Substitutions in a nanobody against a bacterial cytoplasmic protein

The target is a cytoplasmic protein from bacteria, or possibly one domain of it. The site is largely helical and mixes hydrophobic, polar and charged side chains.

Target sequence: MEDIRQERKEIIKRINYVTGQLQGIRKMIEENRNCLEVVQQLKASKSGVENIIAIMAHSEICQSHLSEEELKKVIKIISSS

The binder is a 121-residue nanobody whose binding loops are CDR1, CDR2 and CDR3.

Starting binder sequence: QVQLQESGGGLVQAGGSLRLSCAASGTTGSIFLDGWYRQAPGKEREFVAAILGGRSKAYADSVKGRFTISRDNAKNTVYLQMNSLKPEDTAVYYCAVVTLDRGTGRTDHYWGQGTQVTVSS

Predicted complex (target, then binder):
């Protein structure tokens, strides 16, 4: 129970980081920053989301509550990353 | 780095059995997905079976009831027991793992070199 709450907090913290990153990217676009800079930052955000997906899929939250069909879908998502 | 060594493939008659093994070495403590995939000539690589987090198992519909995935944690080895083999099971079978670094959130994907399974009618 404590471990699940800690997992949730850690996942949310990582989501908040990516959210801030995306907000910064939005401002870069509004300011007409260099296209390459924007694309590089978008790729960093994509990597952050992919890492959150993996952490979420490994979590007790997911593994304790998925049907086999749902598990196959999660495995497919992880494998294609 | 993780290195994967597959074994156990070969030629078998329809209705027969084979057991594939995939031994992992290197920094294996962070493995969170173990799986088997296969690729028949002229076809895309397809999912066969996997274990997520050393706990939850899933199988492709085409192999459910005939194949069993298992893991020996002490040996860092995952197995695929294949029973009631059919000619359509003929393929190169690949072991795959995904690791997760919980400190950074980084994932890495590793594949074995493949082992041929041929099922004759």
């Amino acid at each position: 129970m404590e471990d699940i709450r800690q997992e949730r907090k850690e996942i949310i913290k990582r989501i908040n980081y990516v959210t801030g990153q995306l907000q910064g990217i939005r401002k870069m676009i509004e300011e007409n920053r260099n296209c390459l800079e924007v694309v590089q930052q978008l790729k960093a955000s994509k990597s952050g989301v992919e890492n959150i997906i993996a952490i979420m899929a490994h979590s007790e939250i997911c593994q304790s509550h998925l049907s086999e069909e749902e598990l196959k879908k999660v495995i497919k998502i992880i494998s294609s990353s | 780095q993780v290195q994967l060594q597959e074994s156990g493939g070969g030629l078998v008659q329809a209705g027969g059995s084979l057991r594939l093994s995939c031994a992992a070495s290197g920094t294996t403590g962070s493995i969170f997905l173990d799986g088997w995939y296969r690729q028949a000539p002229g076809k895309e690589r397809e999912f066969v079976a996997a274990i997520l987090g050393g706990r939850s198992k899933a199988y492709a519909d085409s192999v459910k009831g005939r194949f069993t995935i298992s893991r020996d944690n002490a040996k860092n080895t995952v197995y695929l027991q294949m029973n009631s083999l059919k000619p359509e099971d003929t393929a190169v079978y690949y072991c795959a793992v995904v690791t997760l670094d919980r400190g950074t959130g980084r994932t890495d994907h590793y594949w074995g070199q493949g082992t041929q399974v041929t099922v004759s009618s």

All structures and outcomes here are computed rather than measured, so experiments might tell a different story. Numbering runs sequentially along each chain and follows no antibody scheme. Substitutions are always in the binder, and each mutant is compared with the parent, the best design up to that point.

What does p.Phe32Leu do in CDR1?

Prediction: It is strongly beneficial, and the mutant becomes the parent. The starting design has no reliable binding geometry, whereas Leu32 settles against target Ala54, Ala57, His58 and Ile78. A flexible aliphatic side chain may fit this mostly nonpolar patch more easily than a rigid ring.

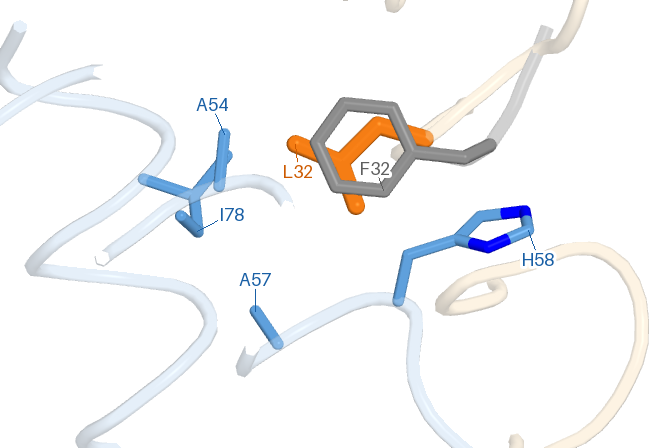
p.Phe32Leu, with the old side chain gray, the new one orange, and target Ala54, Ala57, His58 and Ile78 blue. The close-ups each come from a single predicted structure, whose polar contacts are dashed; a bond that most other predictions lack is treated as absent in the text.

How does p.Leu52Glu + p.Arg102Tyr fare?

Prediction: The calculation strongly disfavors it. In the parent, CDR2's Leu52 lies against target Gln63 and Leu71, and the backbone of CDR3's Arg102 hydrogen-bonds to target Arg14. The mutant cannot be placed reliably. A charge beside the target's leucine may be costly, but neither substitution is isolated.

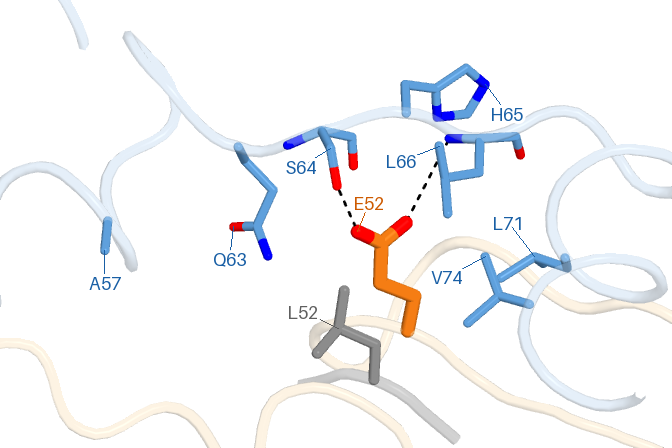
p.Leu52Glu, with target residues including Gln63, Leu66 and Leu71.

What follows from p.Gly105Lys + p.Arg106Tyr in CDR3?

Prediction: The pair is strongly deleterious. Gly105 grazes target Arg14, Asn51, Ala54 and Ile55, and Arg106 skims target Asn51. After the change no dependable complex emerges, perhaps because lysine adds bulk and positive charge near the target's arginine.

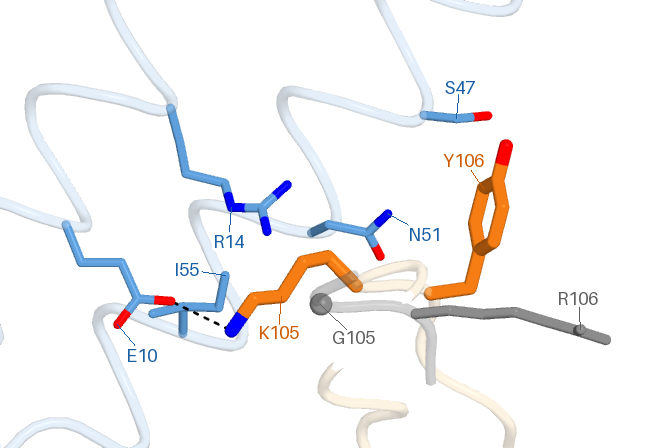
p.Gly105Lys + p.Arg106Tyr, with target Arg14, Asn51 and Ile55 among the residues drawn.

What is the effect of p.Gly53Asn + p.Leu100Ile?

Prediction: It is beneficial, and both substitutions enter the parent. Where Gly53 in CDR2 only brushed target His58 and Gln63, asparagine rests against both and hydrogen-bonds to His58 and the target's Ala57 backbone. In CDR3, Ile100 adds target Ala54 to leucine's contacts with Ile55 and His58. These gains seem to outweigh the loss of binder Leu52 and Ser56 contacts with target Gln63, and of the Arg102 bond to target Arg14.

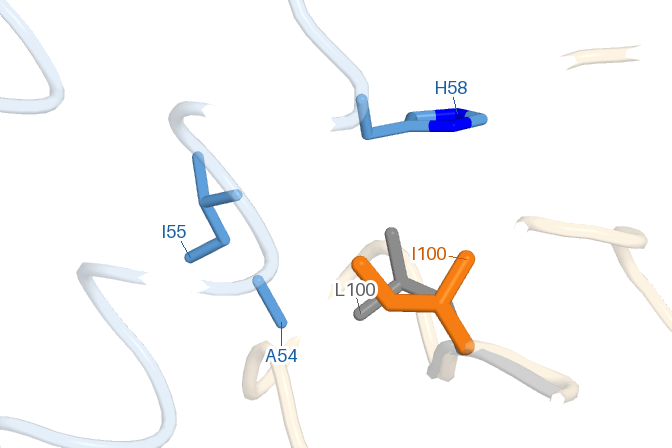
p.Leu100Ile, with target Ala54, Ile55 and His58.

Does p.Tyr59Asn in CDR2 make a difference?

Prediction: It is neutral, and the parent stays. Tyr59 hydrogen-bonds through its backbone to target Lys72, while asparagine only grazes target Glu68 and Lys72. Neither that bond nor the ring appears essential.

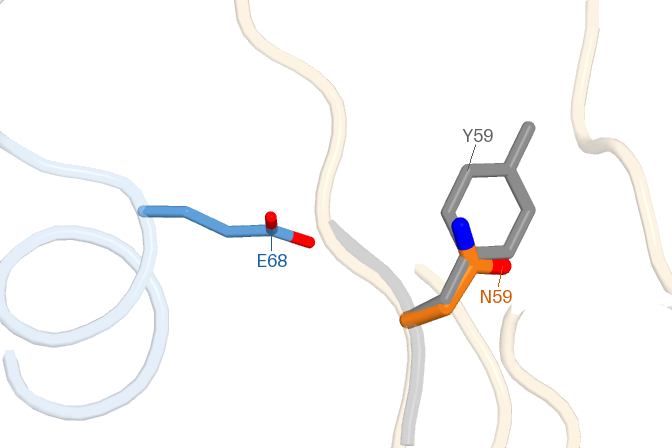
p.Tyr59Asn, with target Glu68.

How does the calculation treat p.Val98Thr + p.Thr107Leu in CDR3?

Prediction: The mutant is disfavored. Polar Thr98 keeps little of valine's contact with target Ile78. Leu107 nestles against target Ala54 and Ile78, where threonine hardly reached Ala54. Meanwhile binder Leu32 loses target Ala54 and Asn53 loses its bond to the target's Ala57 backbone, so the new packing may displace better contacts.

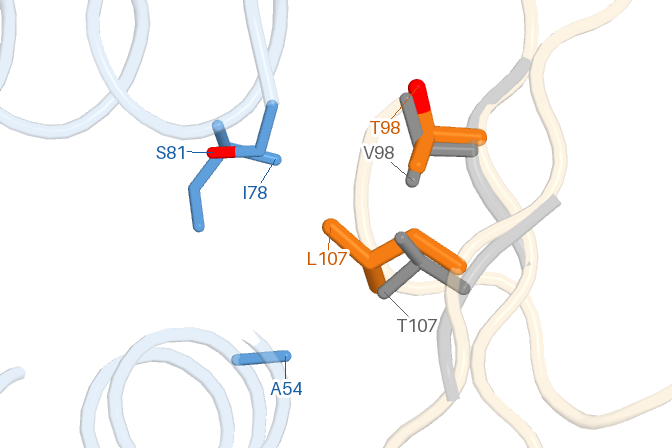
p.Val98Thr + p.Thr107Leu, with target Ala54, Ile78 and Ser81.

What happens with p.Ser56Trp + p.His109Leu?

Prediction: The result is strongly deleterious. In CDR2, Trp56 retains serine's contact with target Leu71 and adds packing and a hydrogen bond at target Gln63. In CDR3, His109 lies against target Ser79 and Ser81, but leucine only skims Ser79. Binder Leu32 loses target Ala57, while Leu52 and Arg102 gain contacts. Histidine may suit the serines better, though tryptophan's bulk could also be responsible.

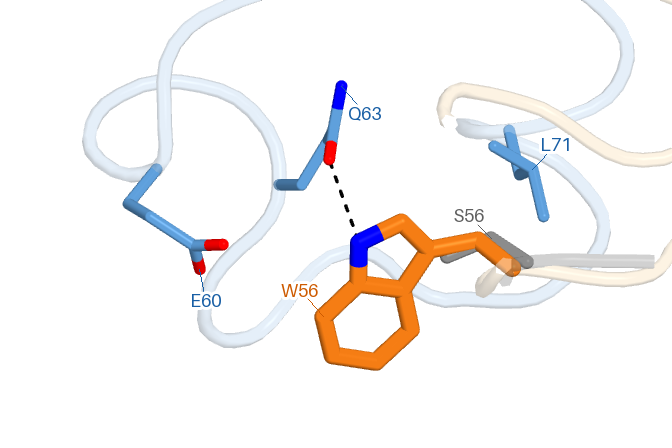
p.Ser56Trp, with target Glu60, Gln63 and Leu71.

How does CDR3 respond to p.Gly103Asp + p.Gly105Trp?

Prediction: The calculation disfavors the pair. Gly103's backbone hydrogen-bonds to target Arg14, yet aspartate holds no lasting contact despite its complementary charge. Trp105 presses on target Ile55 and His58, but binder Asn53 loses its hydrogen bonds and Leu32 loses target Ala54. Renewed contacts with target Gln63 apparently do not compensate.

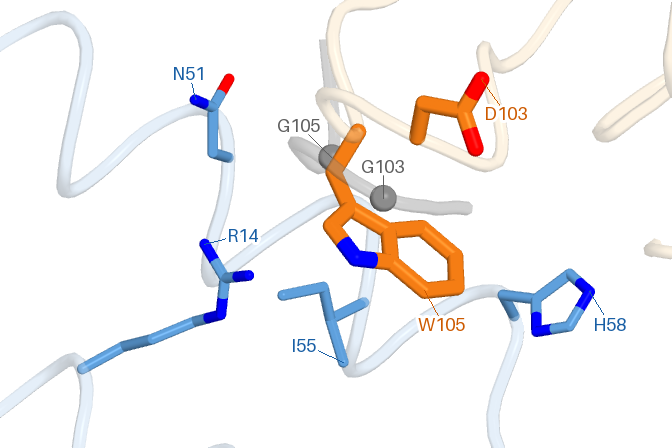
p.Gly103Asp + p.Gly105Trp, with target Arg14, Asn51, Ile55 and His58.

What comes of p.Asn53Gly + p.Ala58Pro in CDR2?

Prediction: This mutant is strongly disfavored. Glycine gives up asparagine's hydrogen bonds to target Ala57 and His58, and proline trades alanine's contact with target Leu71 for Glu68 and Ile75. Binder Leu52 moves off target Leu71 toward Gln63, and Ala50 leaves target Ile75, suggesting that the loop sits differently.

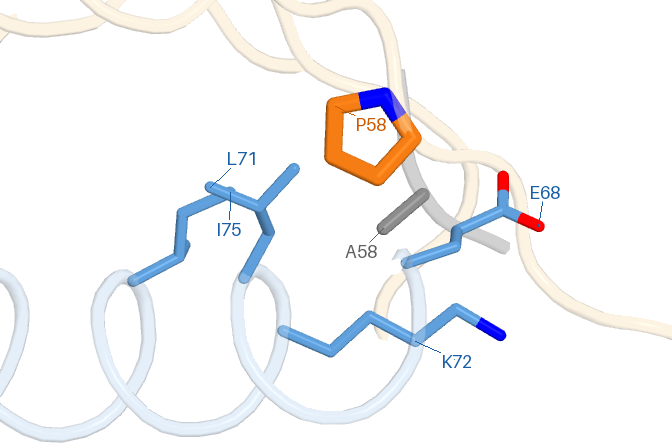
p.Ala58Pro, with target Glu68, Leu71, Lys72 and Ile75.

What does p.Gly105His do on its own?

Prediction: It is deleterious. Histidine leans on target Asn51 and Ile55, which glycine only brushed. Although binder Ser56 regains a bond to target Gln63, Ile100 loses target Ile55 and Gly103 loses its bond to target Arg14. A side chain here probably disturbs the surrounding loop.

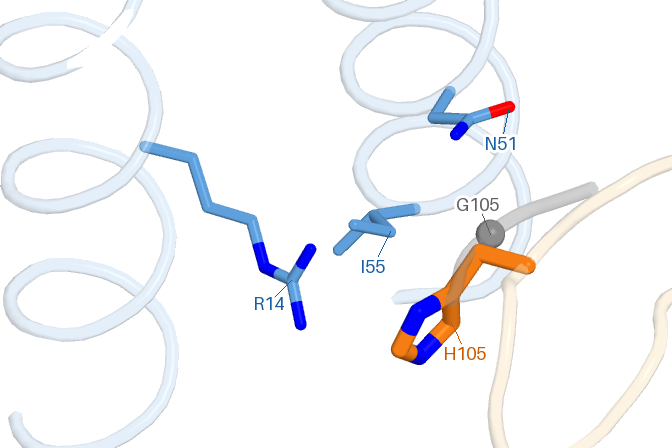
p.Gly105His, with target Arg14, Asn51 and Ile55.

How does p.Ile100Ala + p.Gly105Arg compare with the parent?

Prediction: It is strongly deleterious, leaving no trustworthy binding geometry. Alanine removes much of the side chain that covers target Ala54, Ile55 and His58, while arginine puts a long, charged group in glycine's place. Either change could unseat CDR3.

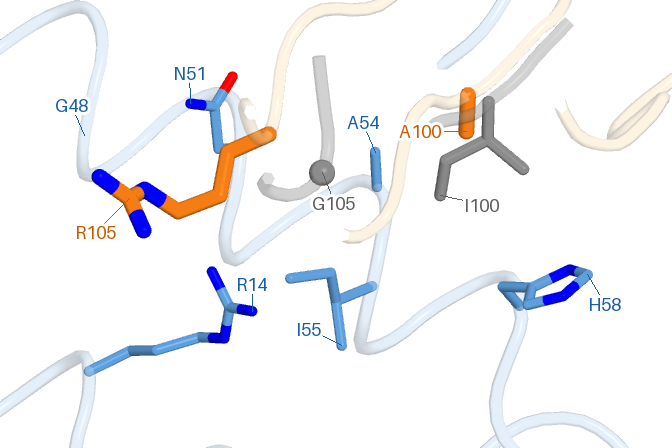
p.Ile100Ala + p.Gly105Arg laid onto the parent's pose, with target residues including Arg14, Ala54, Ile55 and His58.

What is the outcome of p.Ile100Leu + p.Arg106Pro?

Prediction: The calculation strongly disfavors it. Leu100 keeps target Ala54 and His58 but loses Ile55, and proline, like arginine, just skims target Asn51. Elsewhere binder Leu33 loses target Ile78, and Asn53 and Thr104 lose bonds to target Ala57 and Asn51, respectively. Since earlier parents carried Leu100, proline's backbone constraint may be the larger problem.

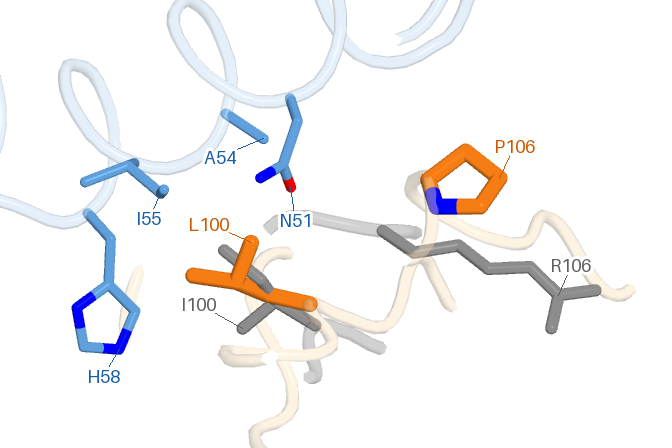
p.Ile100Leu + p.Arg106Pro, with target Asn51, Ala54, Ile55 and His58.

What does p.Leu33Asn + p.Asn53Leu bring?

Prediction: The exchange is strongly deleterious, and the mutant finds no convincing placement. CDR1's Leu33 covers target Ile75 and Ile78, a poor setting for a polar amide. Leucine at binder position 53 cannot make asparagine's side-chain hydrogen bonds. Both mismatches plausibly contribute.

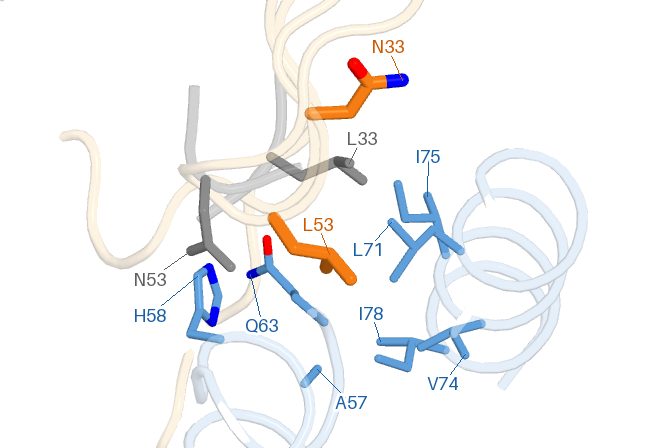
p.Leu33Asn + p.Asn53Leu, with target residues including Ala57, His58, Ile75 and Ile78.

How does p.Ile31Val in CDR1 fare?

Prediction: The effect is neutral, so Ile31 remains. Neither side chain touches the target consistently, which probably explains why removing a carbon matters so little.

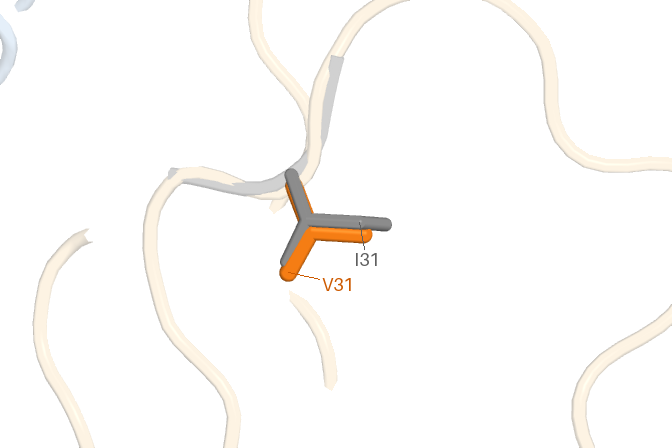
p.Ile31Val, with no target residue close enough to be drawn.

What happens with p.Leu52Pro?

Prediction: It is strongly disfavored. Leu52 rests on target Leu71, and with proline the complex is no longer modelled reliably. Proline has less reach and restricts the backbone, either of which could spoil the fit of CDR2.

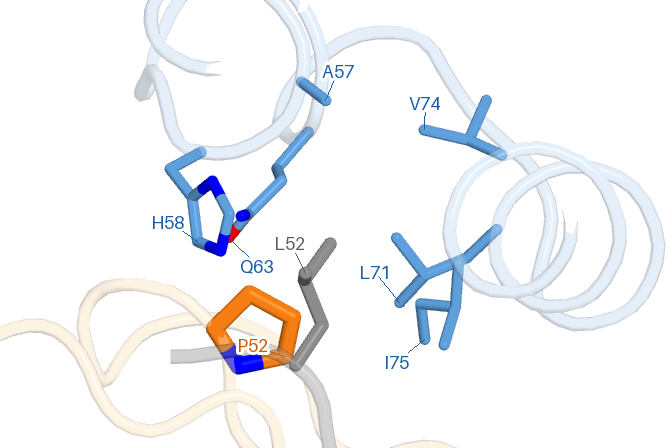
p.Leu52Pro, with target residues including Leu71, Val74 and Ile75.

What is the effect of p.Ser56Leu + p.Arg102Pro?

Prediction: The calculation favors it, and this mutant becomes the parent. Leu56 keeps serine's contact with target Leu71 and extends to target Gln63. Arg102 only grazed target Arg14 and His58, and proline still grazes Arg14. Added packing, a stiffer CDR3 or less positive charge near the target's arginine could each help, but the pair does not separate them.

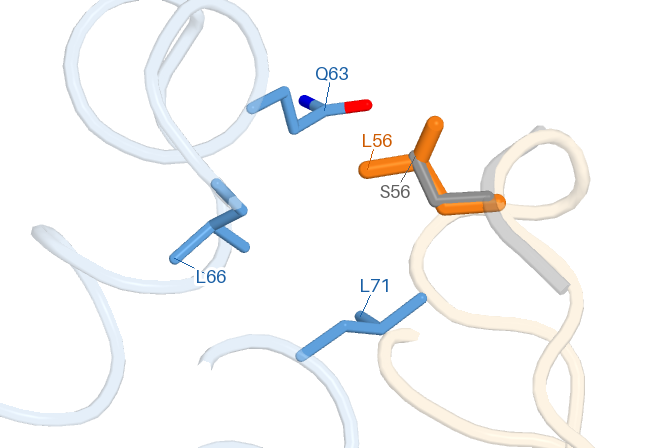
p.Ser56Leu, with target Gln63, Leu66 and Leu71.

What follows from p.Leu52Gln?

Prediction: The substitution is strongly deleterious, and no credible complex is found. Glutamine is close to leucine in size but polar, which suggests that the contact with target Leu71 needs a hydrophobic side chain.

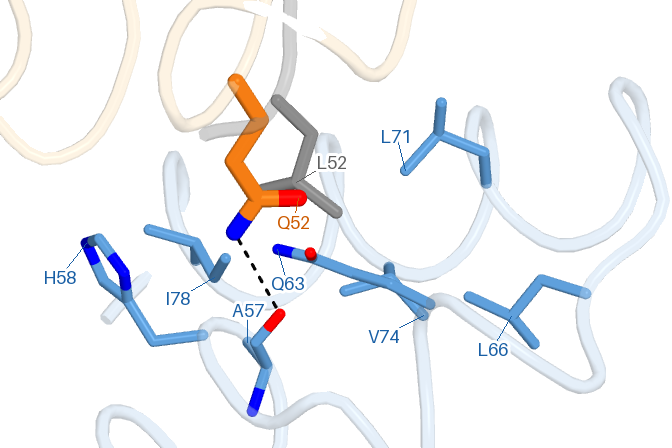
p.Leu52Gln, with target residues including Leu66, Leu71 and Val74.

How does the calculation treat p.Leu32Phe + p.Asn53Gly?

Prediction: Restoring these starting residues is strongly disfavored. Phe32 touches the same target residues as leucine, so its contacts reveal no defect. Gly53 merely brushes target Gln63, forfeiting asparagine's hydrogen bonds to target Ala57, His58 and Gln63. That is the visible loss, although the first mutant suggests phenylalanine also carries a cost.

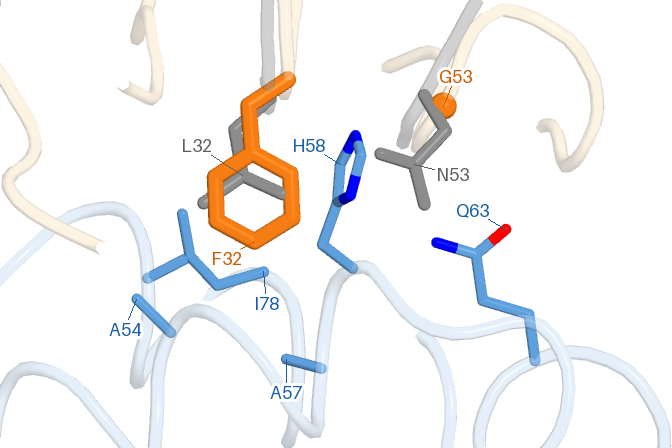
p.Leu32Phe + p.Asn53Gly, with target Ala54, Ala57, His58, Gln63 and Ile78.

What does p.Leu52Ile + p.Tyr59Phe do?

Prediction: It is strongly deleterious. Ile52 keeps target Leu71 and adds Ile75, while Phe59 preserves the backbone bond to target Lys72, so the contacts do not explain the result. Because position 59 tolerated asparagine, isoleucine's different branching is the likelier cause.

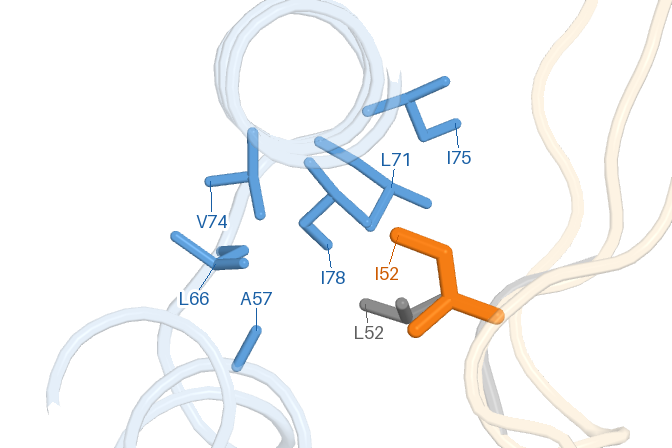
p.Leu52Ile, with target residues including Leu71, Val74 and Ile75.

The best design overall carries p.Phe32Leu + p.Gly53Asn + p.Ser56Leu + p.Leu100Ile + p.Arg102Pro. It is strongly favored over the start and has a confidently modelled interface.

Final binder sequence: QVQLQESGGGLVQAGGSLRLSCAASGTTGSILLDGWYRQAPGKEREFVAAILNGRLKAYADSVKGRFTISRDNAKNTVYLQMNSLKPEDTAVYYCAVVTIDPGTGRTDHYWGQGTQVTVSS

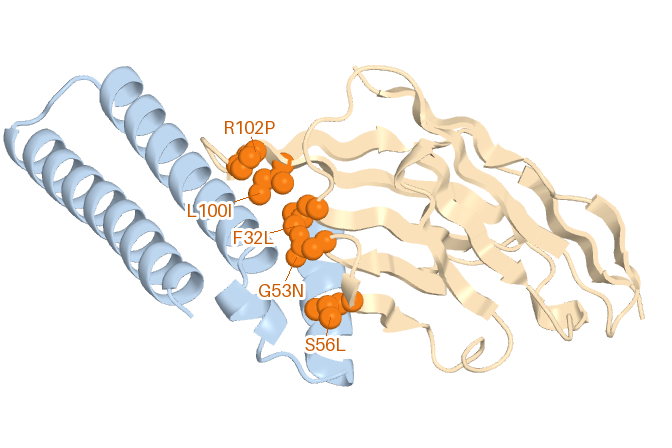
The final complex, with the target pale blue, the binder pale orange and the side chains that differ from the start as orange spheres.

The predictions favor aliphatic side chains over this target's hydrophobic helical surface. Binder Leu32 and Ile100 cover the region around target Ala54 and His58. Leu33 and Val98 meet target Ile78, Leu33, Phe47 and Ala50 meet target Ile75, and Leu52, Leu56 and Ala58 gather on target Leu71. Shape appears to matter as well: leucine beats phenylalanine at position 32, and no mutant replacing Leu52 holds up.

Around this core, the predictions favor polar partners, notably a small amide at binder position 53 that bonds to target Ala57, His58 and Gln63. The CDR3 backbone at Gly103 and Thr104 engages target Arg14, with Thr104 also reaching Asn51, while binder Tyr37 and His109 meet target Ser79. Binder Arg55, Asp61 and Lys64 form salt bridges with target Glu60, Lys72 and Glu68, respectively, though these go untested and Asp61 also lies near the like-charged target Glu69.

Positions 31 and 59 appear to allow some variation. The predictions argue against polar residues or proline at 52, against giving up Asn53, and against replacing Gly105 with a large side chain, whose new contacts can come at the expense of existing ones.